# A minibinder against an archaeal thiamine-binding domain

The target was a thiamine-binding protein domain-containing protein from Archaeoglobus fulgidus.

Target sequence: MIVEISAVPIGVGESLSSFVARVIEVLKEEGVNYSLGPMGTSFEVENFGRLAEILEKVDRALFEAGSPRNYYVIKIDNRAKGGRMADKVKAVEEKLK

Starting binder: GAGEEESEELRIIRQRFVNIYQELLDEGPDPELLDEFEEQLLNDVADSPELRAQVEAIRRRRQ

A model of the two together, with the target as the first chain:
Amino acid sequence: MIVEISAVPIGVGESLSSFVARVIEVLKEEGVNYSLGPMGTSFEVENFGRLAEILEKVDRALFEAGSPRNYYVIKIDNRAKGGRMADKVKAVEEKLK
Amino acid sequence: GAGEEESEELRIIRQRFVNIYQELLDEGPDPELLDEFEEQLLNDVADSPELRAQVEAIRRRRQ
Repeated sequence: MIVEISAVPIGVGESLSSFVARVIEVLKEEGVNYSLGPMGTSFEVENFGRLAEILEKVDRALFEAGSPRNYYVIKIDNRAKGGRMADKVKAVEEKLK
Repeated sequence: GAGEEESEELRIIRQRFVNIYQELLDEGPDPELLDEFEEQLLNDVADSPELRAQVEAIRRRRQ
């Protein structure tokens, strides 16, 4: 499933971009592929359980960085697994060349 | 070069928070949350005339 997250620290004196860097550090540590965008940071995860683990770590990292209050905007695009075999074949074909 | 690319990334991040501020205003959330976010956002973009102008335009809509 594809997730777009905007984590907004509320009541901080530091640069907002420094808190985005902390979110990105968590995503890197969790080994997910992410993309920085104008409405949030996008990444792909297997399921809601994995998303919950990542969100817990993001929230902790922001509080540890000095945020007293975290506001989240989260958008989720979750598809049925019916097309997964086709996507695997395409990825293998590009890799094997 | 590298400076231009760093500027672009910072611009994207700052623009994200300006866009989120606009989205929060449109949803009609808690005025206290908007006041705090607006203040910290103006501080964050203080050195960008372009982004400051956008925030000020959005803030005028709050009235």

Every structure and outcome here came from a model's predictions, and none was measured in an experiment.

## The first helix and the target's G37–G40 turn

Round 1 introduced I12L+R16Q+P29E+N43R, which was predicted to boost binding. The starting binder had no reliable placement on the target, but this variant did. In its first helix, Q16 hydrogen-bonded to the backbone of target G37 and G40, while L12 grazed target L36. Binder E29, in a loop, hydrogen-bonded to target Y71, and R43, in the second helix, to the backbone of target V12. Glycines leave backbone accessible, which plausibly suited glutamine's amide, though no mutation could be credited alone. All four were carried forward.

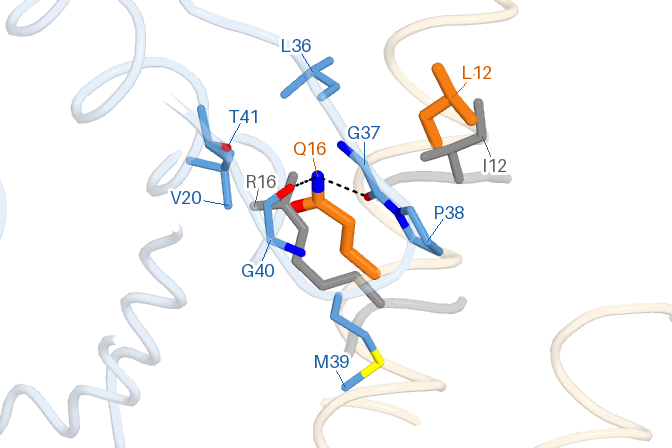
R16Q and I12L beside target L36, G37, P38 and G40, with old side chains in gray, new ones in orange and target residues in blue. Only one of the repeated predictions is pictured each time, with dashes for its possible hydrogen bonds; the discussion ignores those that don't recur across predictions.

In round 2, Q16G+N19W+F37L+L41F was computed to be unfavorable against the best design so far, and the model could no longer place the binder with confidence. Glycine removed the amide of binder Q16, and tryptophan replaced N19, which had hydrogen-bonded to the backbone of target P38. In the binder's second helix, F37 had rested against target V8 and L16, and L41 had brushed target L16. Losing the polar grip on the turn was one likely cause.

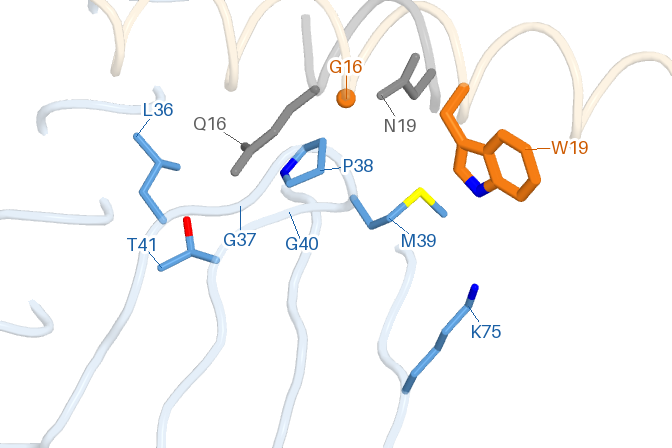
Q16G and N19W near target G37, P38, M39 and G40.

## Nonpolar contacts along both helices

Round 3 tried L10R+I20R+L24E+E36W, a predicted loss that left the docking uncertain. Binder L10 had lain at the edge of target S17, I20 against target S6 and M39, and L24 against target Y71. All three became charged, probably a costly change where water was excluded. Tryptophan also added bulk where binder E36 had met target I10.

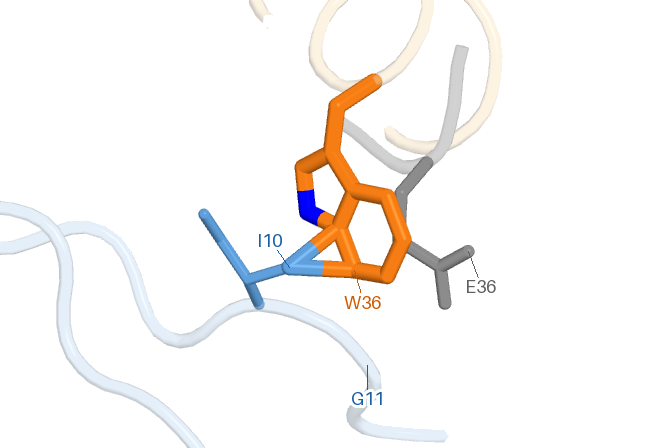
E36W next to target I10 and G11.

With I13R+Q16A+E29D+R43Q in round 4, the design was less likely to bind, by the model, and had no dependable pose. Binder I13 had leaned on S17 and V20 of the target's helix, a doubtful home for arginine. The other mutations shortened the binder side chains that had hydrogen-bonded to target G37 and G40, Y71 and V12, perhaps putting those partners out of reach.

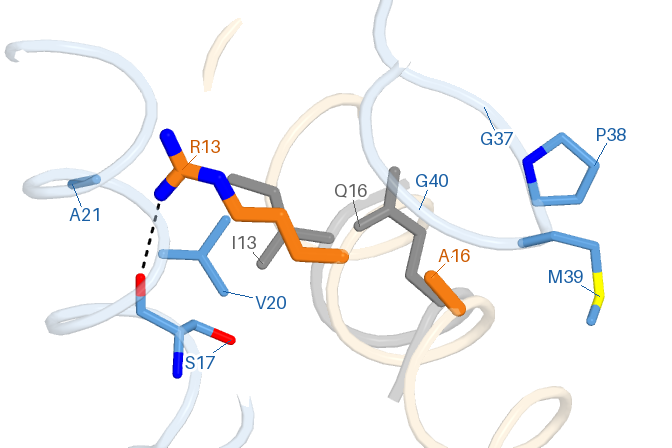
Q16A and I13R near target S17, V20, G37 and G40.

Round 5 paired E9M+Q40H and was predicted to diminish binding, with no settled placement. Binder E9 had touched target L36. Binder Q40, in the second helix, had hydrogen-bonded to the backbone of target P9, G11 and V12 while lying against target I10 and L16. A rigid histidine ring may have followed this loop less well than a flexible chain, but its effect was not isolated.

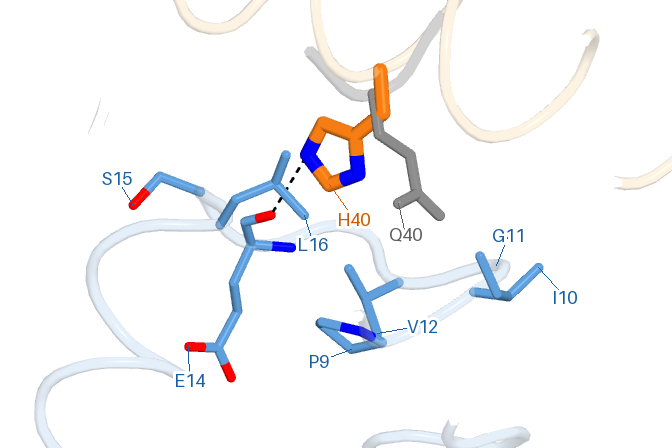
Q40H beside target P9, I10, G11, V12 and L16.

Round 6, L10V+I13R+E36F+R43K, brought a large predicted loss and no trustworthy complex. Arginine again replaced binder I13 opposite target V20, and a ring again replaced binder E36 opposite target I10. Lysine kept the charge of binder R43 but lacked the guanidinium group available to bond with the target's V12 backbone. Binder L10 had made only slight contact, so the other changes seemed likelier causes.

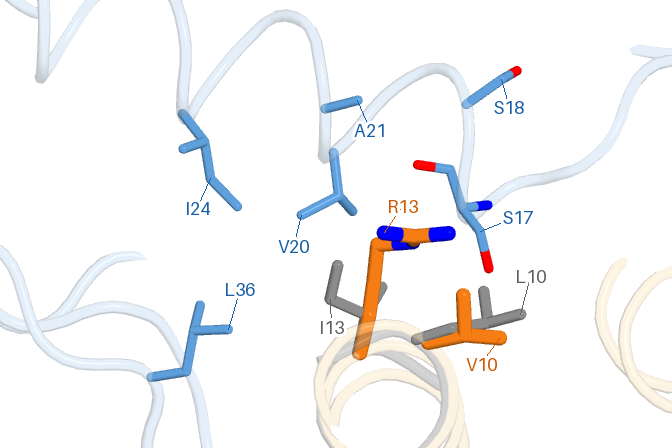
I13R and L10V near target S17 and V20, with the variant laid onto the earlier design's pose.

In round 7, Q16L+F17H+N19A+F37Y was computed to be strongly unfavorable, and its position on the target was unresolved. The side chains replacing binder Q16 and N19 could not hydrogen-bond to the target's turn. Meanwhile binder F17 and F37, which had both covered target V8 and L16, became more polar. The set apparently mismatched the chemistry both ways, offering hydrocarbon to polar backbone and polar groups to a greasy patch.

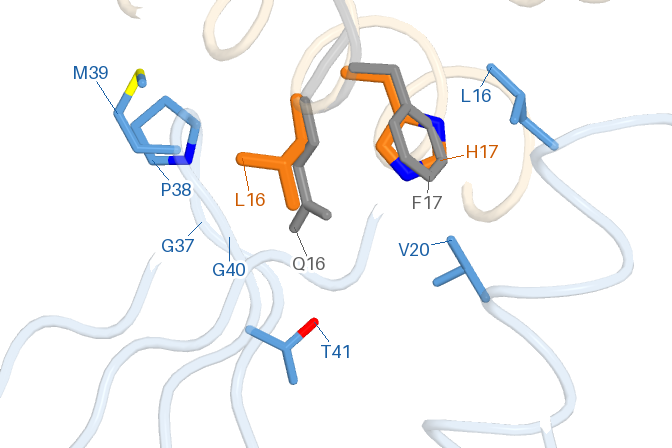
Q16L and F17H near target L16, V20, G37 and G40, with the variant laid onto the earlier design's pose.

Round 8 combined L12H+E36Y and was predicted to diminish binding sharply, leaving no credible pose. Binder L12 had only skimmed target L36, and binder E36 had lain against target I10. These modest contacts did not explain so large a loss, although every aromatic tried at binder position 36 had now appeared in a losing set.

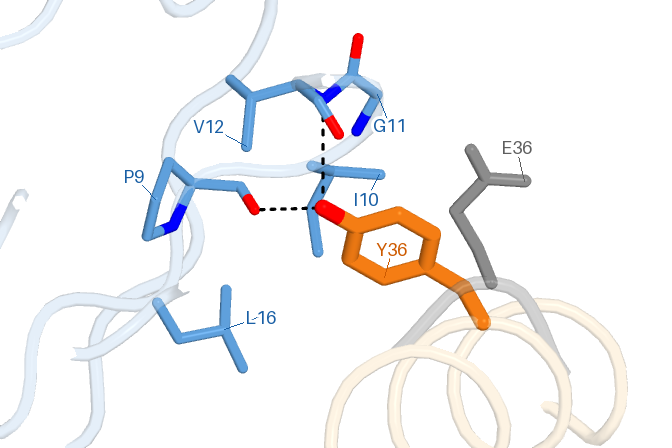
E36Y beside target I10 and G11.

## The target's sheet around Y71

I20F+R43Q, in round 9, made the design less likely to bind, by the model, and its docking became unclear. Phenylalanine may have been too large for the space binder I20 had filled against target S6 and M39. Glutamine may equally have fallen short of the target's V12 backbone, which binder R43 had reached.

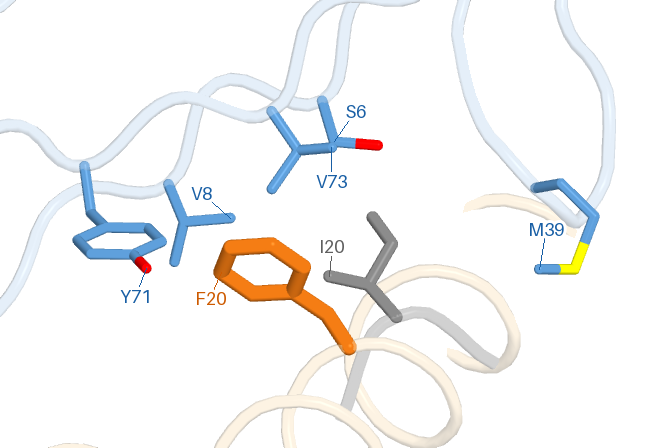
I20F facing target S6, V8, M39, Y71 and V73.

Round 10 tested L10M+L12P+I13V+R43P, a predicted loss without a reliable pose. The mutations at binder positions 10 and 13, near target S17, were conservative. The prolines, however, replaced the binder residues touching target L36 and V12, and both fell within helices. Proline cannot donate a helical backbone hydrogen bond, so it may have distorted the binder itself.

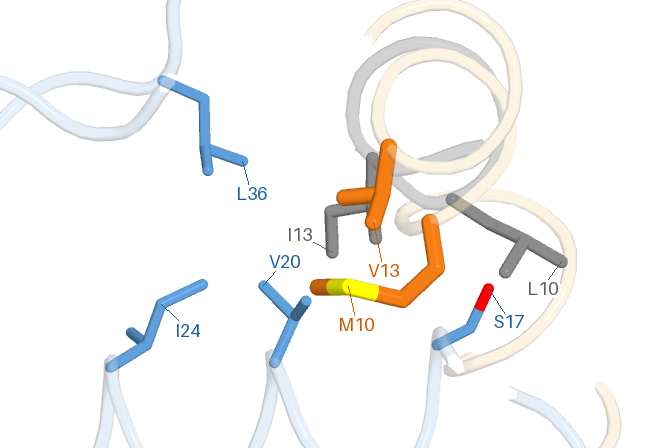
I13V and L10M near target S17 and V20.

In round 11, E9Y+L24I+E29Y+L33F was computed to be unfavorable, and no convincing placement emerged. Binder L24, E29 and L33 had all touched target Y71, with E29 also hydrogen-bonding to it. Two new rings and a β-branched side chain could have crowded that tyrosine. Another ring replaced binder E9, beside target L36.

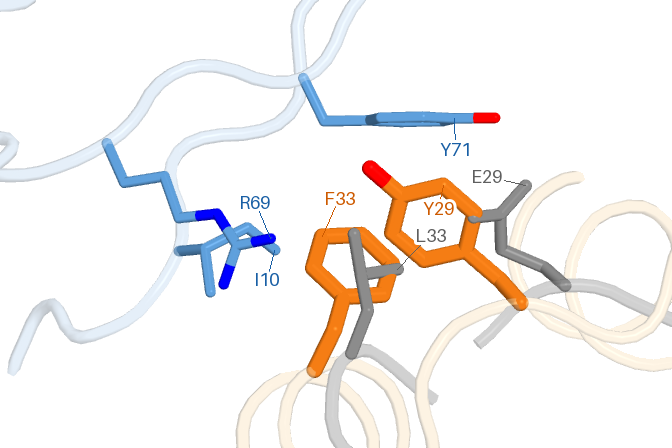
L33F and E29Y near target I10, R69 and Y71.

Round 12 introduced L24A+Q40M and yielded a predicted gain. Alanine at binder position 24 kept only a light touch on target Y71. Binder M40 gave up glutamine's hydrogen bonds to the target's loop and lay against target I10, V12 and L16. Elsewhere, binder E9 gained a hydrogen bond to target Y34, while binder D44 lost one to target S17. More room at the tyrosine or a nonpolar fit at the loop could have accounted for the gain. Both mutations joined the best design so far.

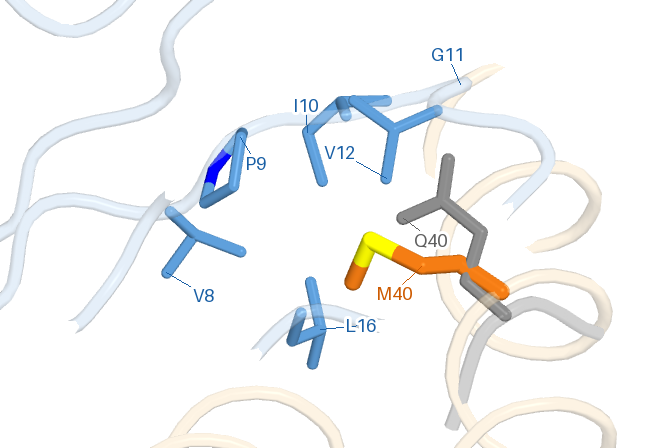
Q40M among target P9, I10, G11, V12 and L16.

With F17L+I20A+D30P+R59A in round 13, the design was more likely to bind, by the model. Binder L17 kept the phenylalanine's contacts with target V8, L16 and V20 but not with A7 and P9. Binder I20 had reached target S6, M39, Y71 and V73, whereas alanine merely brushed target S6, V8 and V73. Smaller side chains may have let the helix settle differently, since binder Q15 now met target P38 and binder Q16 met target S6. Binder positions 30 and 59 made no lasting contact. All four mutations were kept.

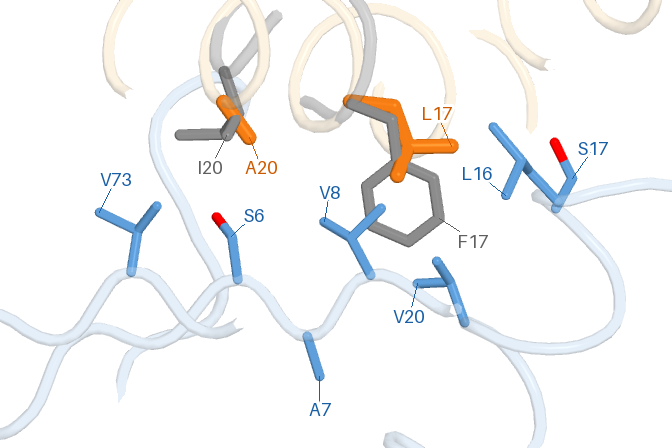
F17L and I20A facing target S6, V8, L16, V20 and V73.

## The charged rim and the target's P9–S15 loop

Round 14 tried N19Q+E23D+E32D+M40R, which was predicted to diminish binding. Binder E23 and E32 had formed salt bridges with target K75 and R69, and the shorter aspartates formed neither. Binder Q19 still touched target M39 but lost asparagine's hydrogen bond to the backbone of target P38. Binder R40 exchanged methionine's broad contact with the loop and target L16 for a hydrogen bond to the backbone of target E14. Side-chain length seemed to matter even when the chemistry was conserved.

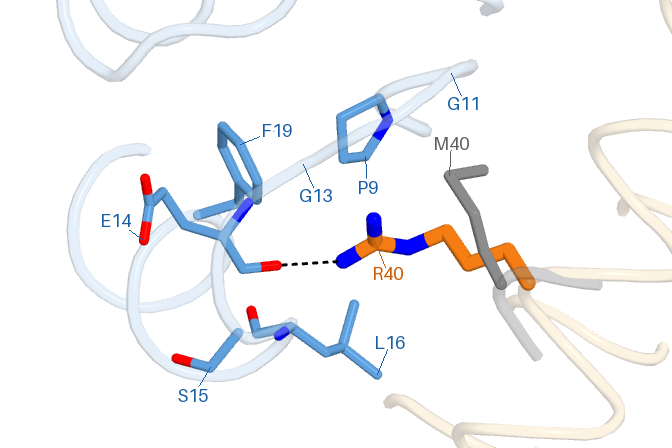
M40R near target P9, G11, E14 and L16.

In round 15, E9F+L17N+E23Y+E32F produced a large predicted loss, and the binder could not be placed reliably. Asparagine put a polar amide where binder L17 had covered target V8, L16 and V20. Aromatics removed the binder charges paired with target K75 and R69, and another replaced binder E9 beside target L36. Center and rim had probably both suffered.

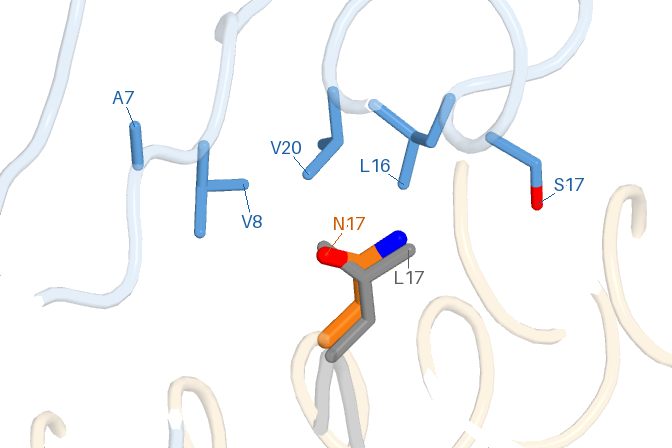
L17N facing target V8, L16 and V20.

## The binder's outer surface and its interface side chains

Round 16, A2P+P31E+E39R, was computed to be favorable. None of these binder positions touched the target consistently, before or after. Elsewhere, binder L12, L33 and R43 gained contacts with target G37, I10 and G13, respectively, while binder L33, M40 and L41 lost those with target R69, V12 and L16. The contacts did not explain the gain, which may have reflected changes in the binder's own helices. All three mutations were carried forward.

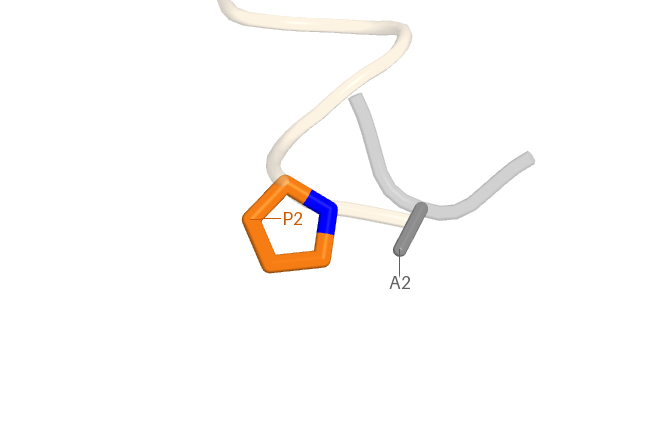
A2P, with the old binder laid onto the new pose and no target residue close enough to be drawn.

Round 17 tested Q16W+E23A+M40Q+D44E, and the design was much less likely to bind, by the model. Binder W16 spread across the turn and reached target V20, but lacked glutamine's hydrogen bonds to target T41 and the G37 backbone. Binder A23 lost the salt bridge to target K75. The other mutations added hydrogen bonds, from binder Q40 to the target's loop backbone and from binder E44 to target S15 and S17. These evidently did not compensate.

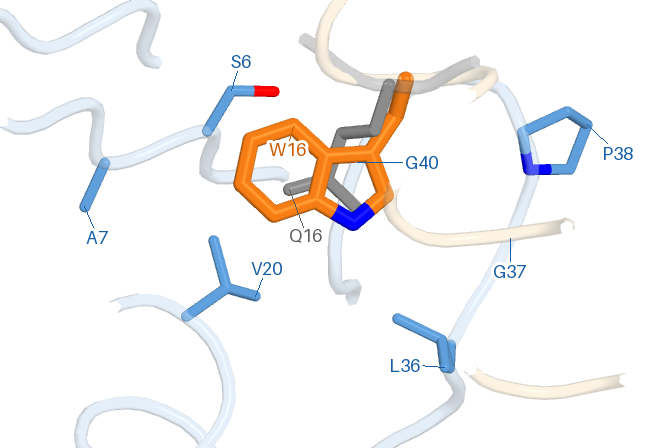
Q16W near target S6, V20, G37, P38 and G40.

In round 18, M40Q+L42F left predicted binding about unchanged and was not kept. Binder Q40 again hydrogen-bonded to the backbone of target P9, G11 and V12 while still touching target I10 and L16. Binder position 42 stayed clear of the target. Glutamine and methionine therefore looked like comparable fits to the loop, suggesting that round 17's loss came from its other mutations.

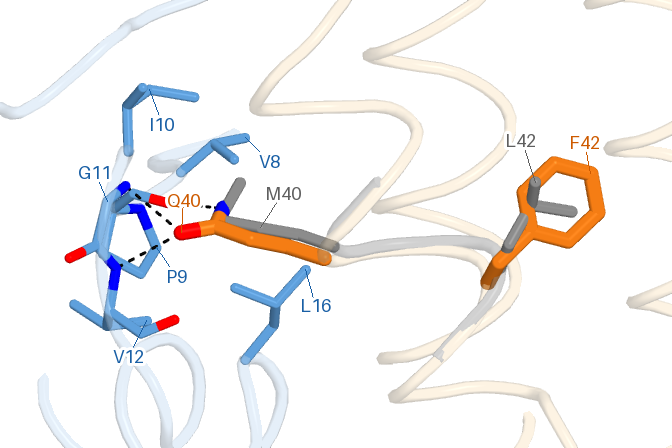
M40Q and L42F, shown with target P9, I10, G11, V12 and L16.

## What the target wants from a binder

The best design overall came from round 16 and included the mutations of rounds 1, 12 and 13. It had a confidently modelled interface and was far more likely to bind, by the model, than the start.

Final binder: GPGEEESEELRLIRQQLVNAYQEALDEGEPEELLDEFERMLLRDVADSPELRAQVEAIARRRQ

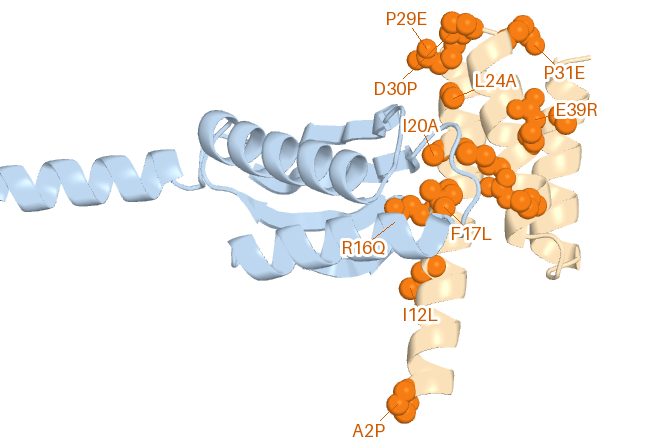
The whole final complex, with the target in pale blue, the binder in pale orange and side chains that differ from the start as orange spheres.

Because mutations came in groups, the preferences at single positions remained inferences. The predictions favored a nonpolar center, with binder I13, L17, L33 and F37 covering target V8, I10, L16, V20 and Y71. They also favored small residues, here alanines, at binder positions 20 and 24 facing the sheet.

Around that center, they favored polar side chains of the right length: binder Q16 and N19 at the target's G37–G40 turn, E29 at target Y71, and E23 and E32 opposite target K75 and R69. Binder R43 and D44 bonded to the backbone of target V12 and L16, and either methionine or glutamine suited binder position 40.

The predictions argued against charged or polar groups in the center, shortened acids at the rim, prolines within the contacting helices, and bulky rings at binder positions 16, 20 and 36.